Q: Which surface of the target does this 87-residue minibinder cover? The target is flagellar operon protein TIGR03826 from Anaerosporobacter.

Target sequence: MTLLNATSPNNIPTIRTCQRCHKLLTYTYGGPSLCPECIDKDKDDYSKVKEYIQSHANTTVFEVSQVTGVSLKVIMQFVREDRVQIVDTKNKINLKE

Starting binder: SSERARRKREMIVNLEEEAEKVSPEAYSELEKIFIQIMLEGLSEKEALKLVKKKTKDKKQIRLYTKAVKKMFKAGLASMRYELRLPQ

Here is the predicted structure of the unmutated complex.
């Protein structure tokens, strides 16, 4: 097998991996933190999460994850990116019991 | 409230980082354990059983047990994390 694509790291931005699936990103510099497939999946996942939150007041991260099939890790990433907000309501729920 | 929840998540990360200083694999393994505890609503006893199921290495069992106990003592295993859209 011939390696025609010898690496040339000088003057080339760092090689990165997709934050979601960890495969090597084909971008040589700049560009998104996700591979093209994960960009589409992230968009779909966010749409599902957003729609569910809009129609279910007081839903939890666990309920959203179970209903939409979007993993907790992905939802927490949405929280880190400020695309959803997380609120601790433990005291209110405990009182309702 | 969102600030409190964010701080609680950061405290969980601190537990993972502390364990990583002792065992390089601990960060990812504890993250998986902590997520499962919160997702399934495990009690402390159930969480400790989970630790023993995840690994047979005695050093890892002691390390993860310590981290899980700290999680419960600090009230970080709360299952009621509500999501809102930013507005």
């Amino acid at each position: 097998m011939t390696l025609l694509n010898a690496t040339s790291p000088n003057n080339i931005p760092t090689i990165r991996t997709c934050q979601r699936c960890h495969k090597l990103l084909t971008y040589t510099y700049g560009g998104p933190s996700l591979c093209p497939e994960c960009i589409d999946k992230d968009k779909d996942d966010y749409s599902k999460v957003k729609e569910y939150i809009q129609s279910h007041a007081n839903t939890t991260v666990f309920e959203v994850s179970q209903v939409t099939g979007v993993s907790l890790k992905v939802i927490m990433q949405f929280v880190r990116e400020d695309r959803v907000q997380i609120v601790d309501t433990k005291n209110k729920i405990n009182l309702k019991e | 409230s969102s600030e409190r929840a964010r701080r609680k998540r950061e405290m969980i990360v601190n537990l993972e980082e502390e364990a990583e200083k002792v065992s390089p694999e601990a960060y990812s393994e504890l993250e998986k354990i902590f997520i499962q505890i919160m997702l399934e609503g495990l009690s402390e006893k159930e969480a400790l059983k989970l630790v023993k199921k995840k690994t047979k290495d005695k050093k890892q069992i002691r390390l993860y047990t310590k981290a899980v106990k700290k999680m419960f003592k600090a009230g970080l295993a709360s299952m009621r994390y509500e999501l809102r859209l930013p507005q």

A: The modelled site spans helical target residues such as V61, F62, L72 and M76, the loop from N58 to T60, and the strand from Q85 to D88. All structures and binding outcomes here are computed rather than measured.

Q: The starting design is the current lead. Is the R84L variant worth synthesizing for tighter binding?

A: No, it is predicted to bind worse. The edit replaces a charged side chain on the binder's strand with a hydrophobic one. Neither version can be placed reliably on the target, so contacts offer no explanation.

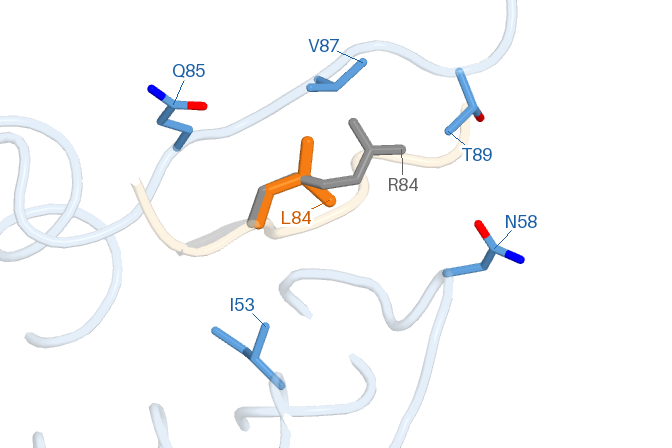
R84L near target Q85 and V87, with the old side chain gray, the new one orange and target residues blue. In every panel, a dashed line is a polar contact in that particular model; only those that persist from model to model count as bonds in the text.

Q: Does S78Q strengthen the binder's hold?

A: No, predicted binding gets weaker. Glutamine lengthens a polar side chain in a binder loop, but the binding arrangement stays too uncertain to show why that hurts.

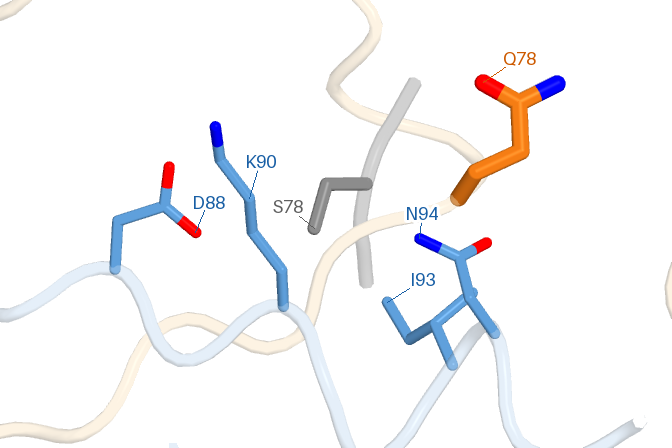
S78Q near target D88, K90, I93 and N94.

Q: Predict the direction in which L85Y shifts affinity.

A: Downward; affinity is expected to drop, so the starting design remains the current lead. This binder loop position gains an aromatic ring and a hydroxyl, again without a dependable complex to interpret.

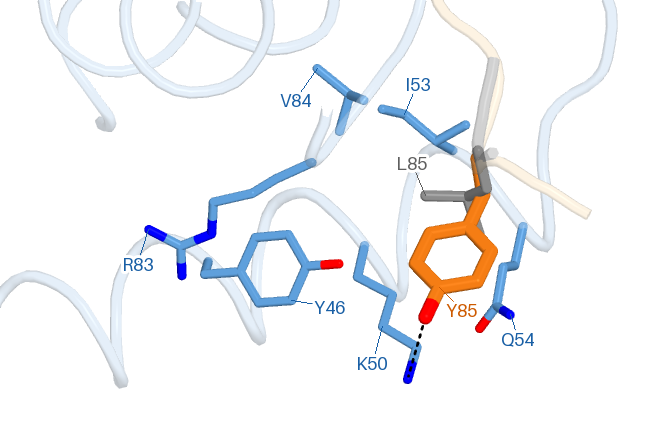
L85Y near target Y46, K50, I53 and Q54.

Q: Which way does affinity move with K8A?

A: Sharply upward, in the prediction. The binder now takes a definite position, with A8 on its first helix resting against target M76. A small nonpolar side chain plausibly suits that methionine better than a long, charged lysine. This variant becomes the current lead.

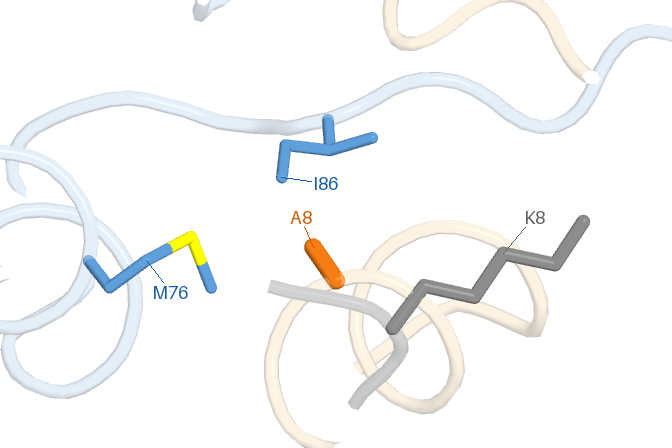
K8A near target M76 and I86, with the old binder laid onto the new pose.

Q: Does the E82L variant outperform the current lead?

A: No, it is predicted to underperform badly. E82, on the binder's strand, lies against target N58 and V87 and forms a backbone hydrogen bond with V87. With leucine, the binder loses its reliable placement. Leucine could make the same backbone bond, so these contacts leave the cause unclear.

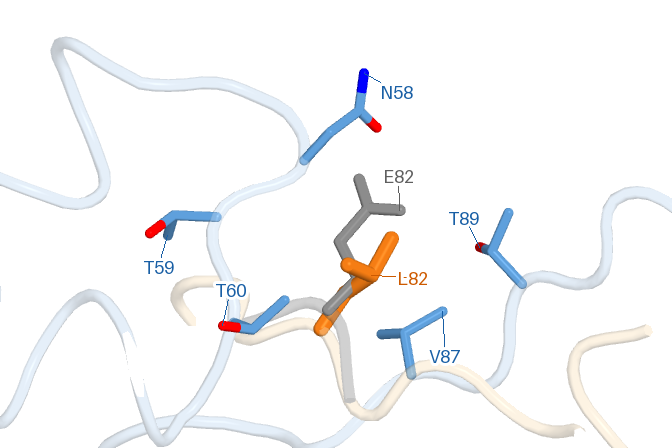
E82L near target N58, V87 and T89.

Q: Is a variant with both M11W and Y81T worth making?

A: No, its predicted binding is far worse. On the first helix, binder M11 touches target F62, whereas tryptophan finds no lasting partner. On the strand, binder T81 keeps the backbone bond to target V61 but loses the tyrosine's packing against V61 and F62. Losing cover on this hydrophobic patch may be the cost, though neither edit can be blamed alone.

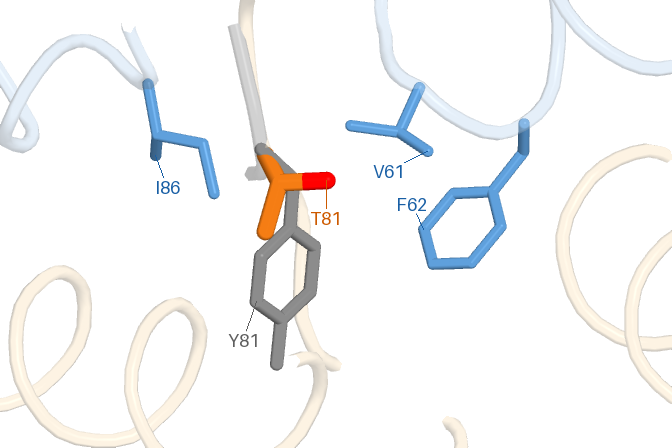
Y81T near target V61, F62 and I86.

Q: Does A77M tighten the hold on the target?

A: No, modelled binding weakens. Neither side chain at this binder loop position keeps contact with the target. Elsewhere, binder A8 and M11 leave target M76 and F62, while binder R9 meets target M76 and V79, suggesting an indirect effect.

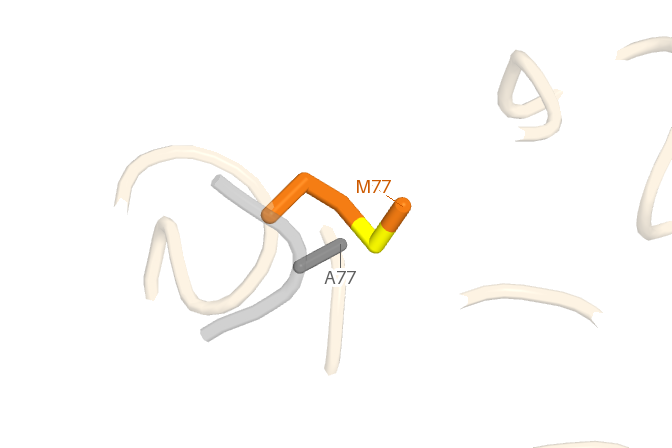
A77M, with no target residue close enough to draw.

Q: What shift in affinity do you predict for E40W with R80K?

A: Downward; a large drop is expected. Position 40, on the binder's second helix, has no stable target partner either way. In the binder's loop, R80 hydrogen-bonds to the backbone of target N58 and touches T60. Lysine keeps target T60, loses the N58 bond, and gains contact with N91 and a backbone bond to T89. This trial cannot show which edit does the damage.

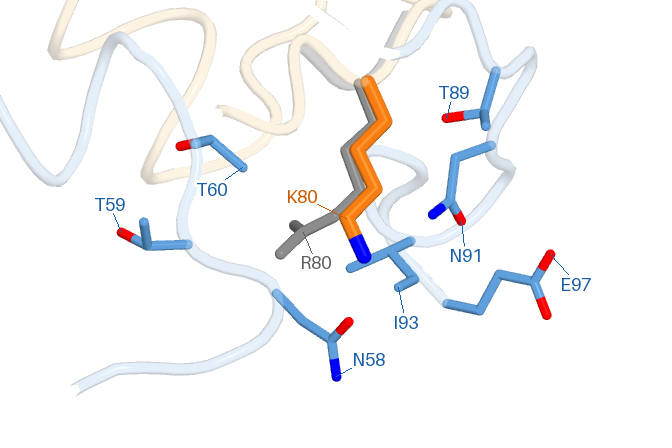
R80K near target N58, T60, T89 and N91.

Q: Where does affinity go with E31V?

A: Steeply downward, as computed. E31, on the binder's second helix, sits against target S71 and L72 and hydrogen-bonds to the L72 backbone. Valine's side chain cannot form such a bond and is less suited to a helix. Either could explain why the variant has no well-defined placement.

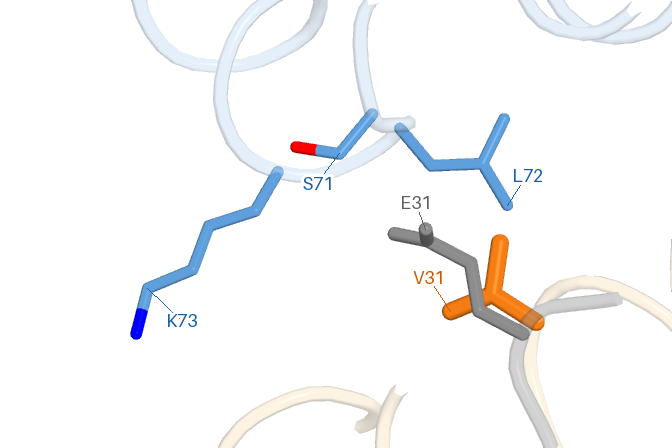
E31V near target S71, L72 and K73, with the variant laid onto the earlier design's pose.

Q: Does E3R beat the current lead?

A: No, it is predicted to bind less well. E3, at the start of the binder's first helix, makes a backbone hydrogen bond to target D88. Arginine makes no lasting contact, although its charge complements the aspartate. Binder A8 and M11 also lose their packing, so the helix may sit less favorably.

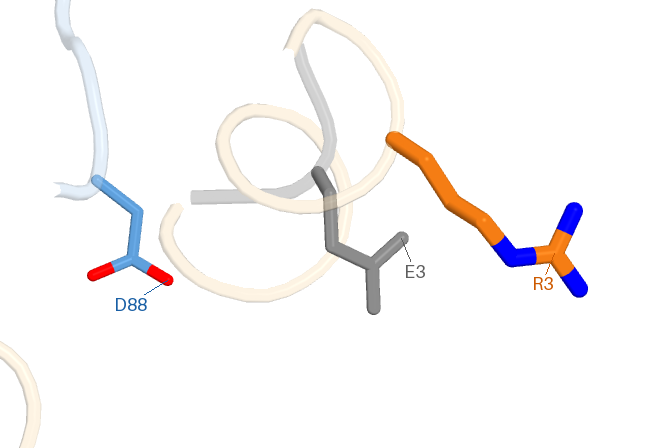
E3R near target D88.

Q: Would L39S be worth synthesizing?

A: No, it is expected to bind far worse. L39, on the binder's second helix, nestles against target F62, E63 and Q66. Serine trades all that for a hydrogen bond to the target's E63 backbone, probably poor compensation for the lost nonpolar bulk.

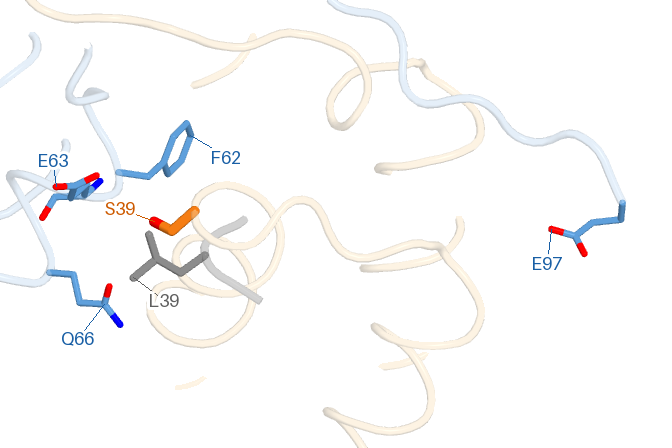
L39S near target F62, E63 and Q66.

Q: Do R9F and E16L together strengthen binding?

A: Yes, predicted binding strengthens. Both sit on the binder's first helix. R9 only grazes target M76 and R80, while phenylalanine settles among target V61, L72, I75, M76 and I86. Binder position 16 exchanges a salt bridge with target K73 for packing against L72. Covering this hydrophobic surface plausibly drives the gain, though the edits share the credit. Binder A8 and M11 lose their contacts along the way. Both edits join K8A in the current lead.

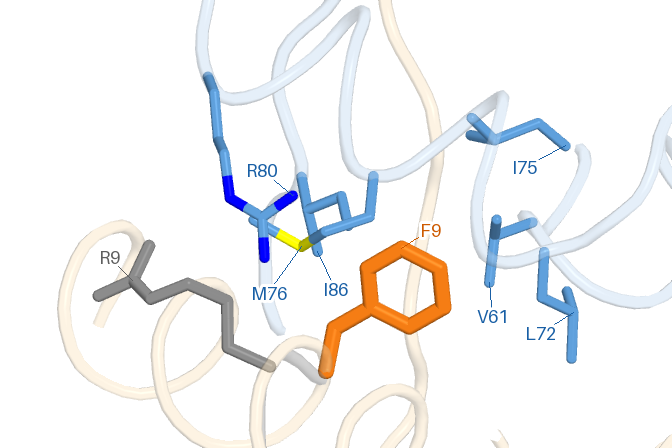
R9F near target V61, L72, I75, M76 and I86.

Q: Predict how M38Y with E82W shifts affinity.

A: In neither direction; predicted affinity is about the same, and the current lead stays. Position 38, on the binder's second helix, touches target F62 with either side chain. Binder W82 keeps the backbone bond to target V87 and spreads over more of the neighboring loops, but the hydrogen bond to T89 goes, as do binder R80's contacts. Gains and losses may cancel. In this setting, position 82 does not appear to need a negative charge.

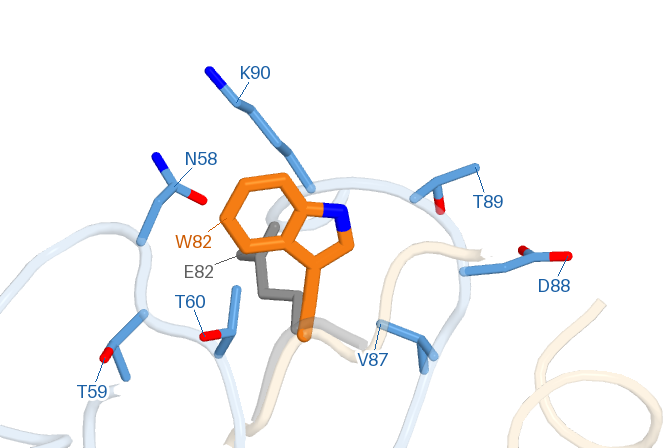
E82W near target N58 to T60 and V87 to K90.

Q: Which direction does affinity take with Y81F?

A: It stays roughly put in the prediction, so the edit is not kept. Phenylalanine preserves the backbone bond to target V61 and the packing against V61, F62 and I86. The tyrosine's hydroxyl therefore seems dispensable.

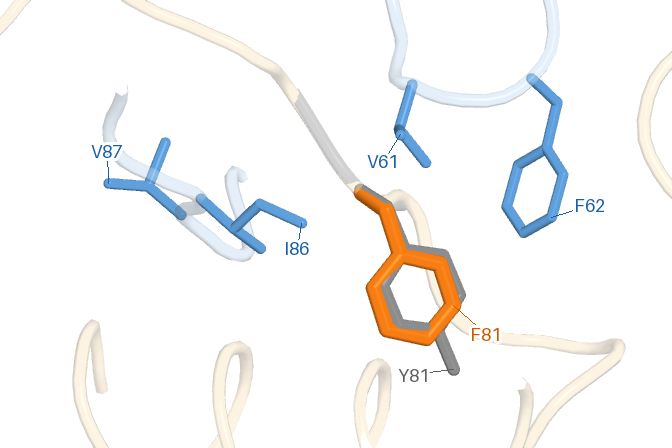
Y81F near target V61, F62 and I86.

Q: Does the binder's R80L variant outperform the current lead?

A: No, they are predicted to perform alike, and arginine stays. Leucine gives up hydrogen bonds to target N58 and T89 and contact with T60, and simply leans on T89. Those bonds apparently add little net benefit, perhaps because water competes for them.

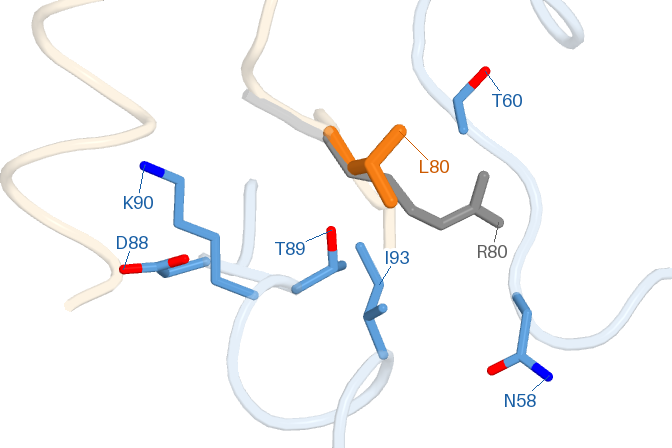
R80L near target N58, T60 and T89.

Q: Is Q36N worth making for tighter binding?

A: Probably not; computed binding looks unchanged, and the edit is left out. It shortens an amide side chain on the binder's second helix, and neither version engages the target consistently.

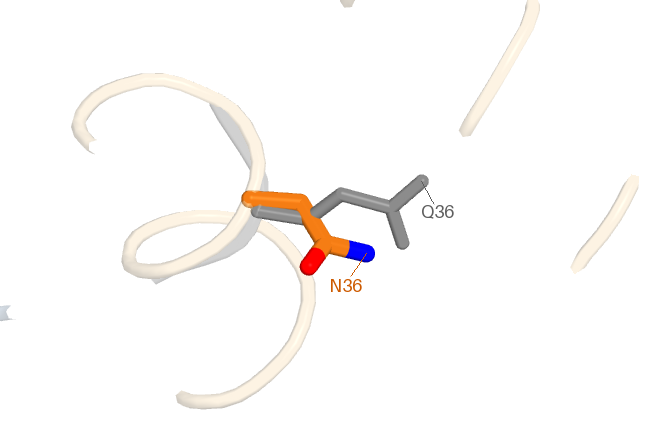
Q36N, with no target residue close enough to draw.

Q: Does P86Q give the binder a firmer hold?

A: No, predicted binding stays roughly where it is, so proline remains. In the binder's tail, P86 rests on target R83 and V84. Glutamine also reaches target D82 and Q85 and adds a backbone bond to R83. Greater flexibility may offset the extra contact.

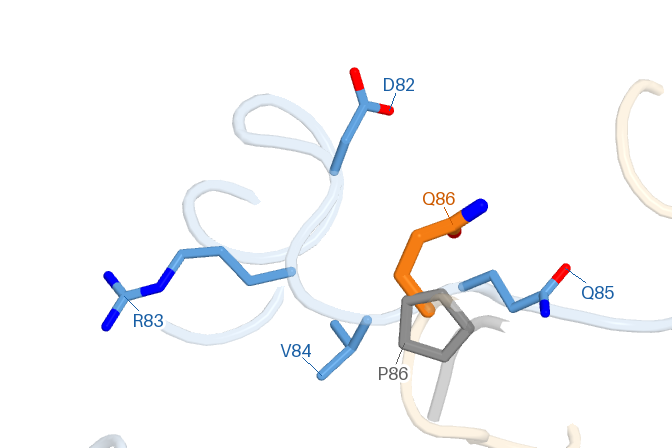
P86Q near target D82, R83, V84 and Q85.

Q: What is the predicted shift for A8K with A74K?

A: Neither up nor down; affinity is expected to be about the same, and the pair is not kept. Binder position 8 and position 74, on the fourth helix, have no persistent target contact before or after. Lysine at 8 may be tolerable now because that position no longer sits against target M76, though a compensating effect of A74K cannot be excluded.

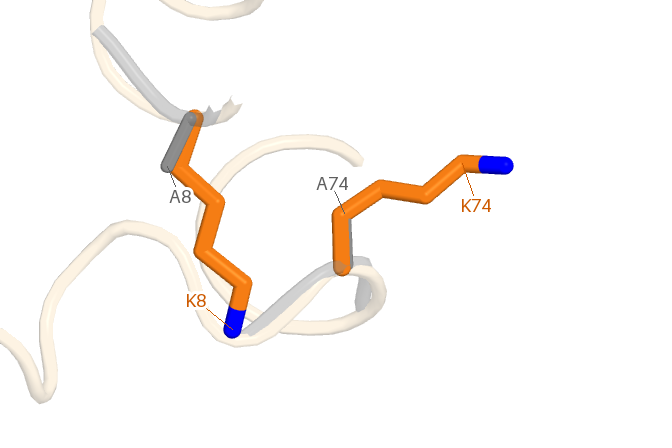
A8K and A74K, with no target residue close enough to draw.

Q: Which design is best overall?

A: The one carrying K8A, R9F and E16L. It is predicted to bind far better than the start, and its interface is modelled with confidence.

Final binder: SSERARRAFEMIVNLLEEAEKVSPEAYSELEKIFIQIMLEGLSEKEALKLVKKKTKDKKQIRLYTKAVKKMFKAGLASMRYELRLPQ

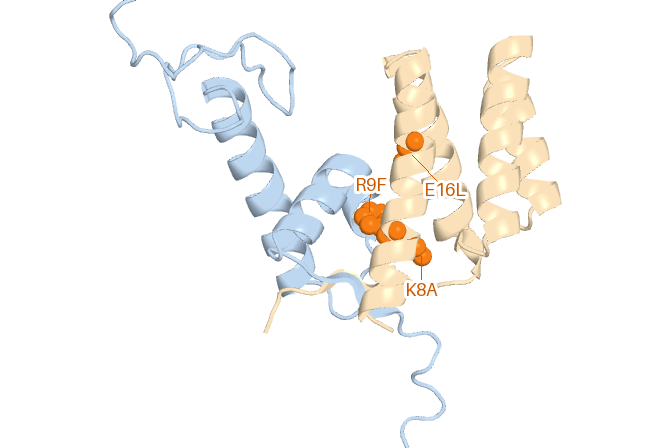
The whole final complex, with the target pale blue, the binder pale orange and the side chains from K8A, R9F and E16L as orange spheres.

Q: What does this target want from a binder?

A: The predictions favor hydrophobic cover with polar contacts around it. On the binder's first helix, F9 and L16 are favored as a pair, covering the patch around target L72 and M76. A small residue at binder position 8 helps before that pair is present, but seems less important afterward. On the second helix, the predictions favor E31, bonded to the target's L72 backbone, and a bulky nonpolar L39 against target F62.

The binder's strand, from 81 to 84, makes backbone bonds with target V61, V87, T59 and Q85. Either tyrosine or phenylalanine suits binder position 81, and glutamate suits 82, with tryptophan tolerated alongside M38Y. Binder R4, R6, E10 and E20 form modelled salt bridges with target D88, D82, R80 and K73, respectively, though no trial tests them.

The predictions argue most strongly against E31V, L39S and E82L, and against the pairs M11W with Y81T and E40W with R80K. E3R and A77M are also disfavored, as are R84L, S78Q and L85Y in the starting design. Extra contacts at the edge of the site, as with P86Q, do not by themselves raise predicted affinity.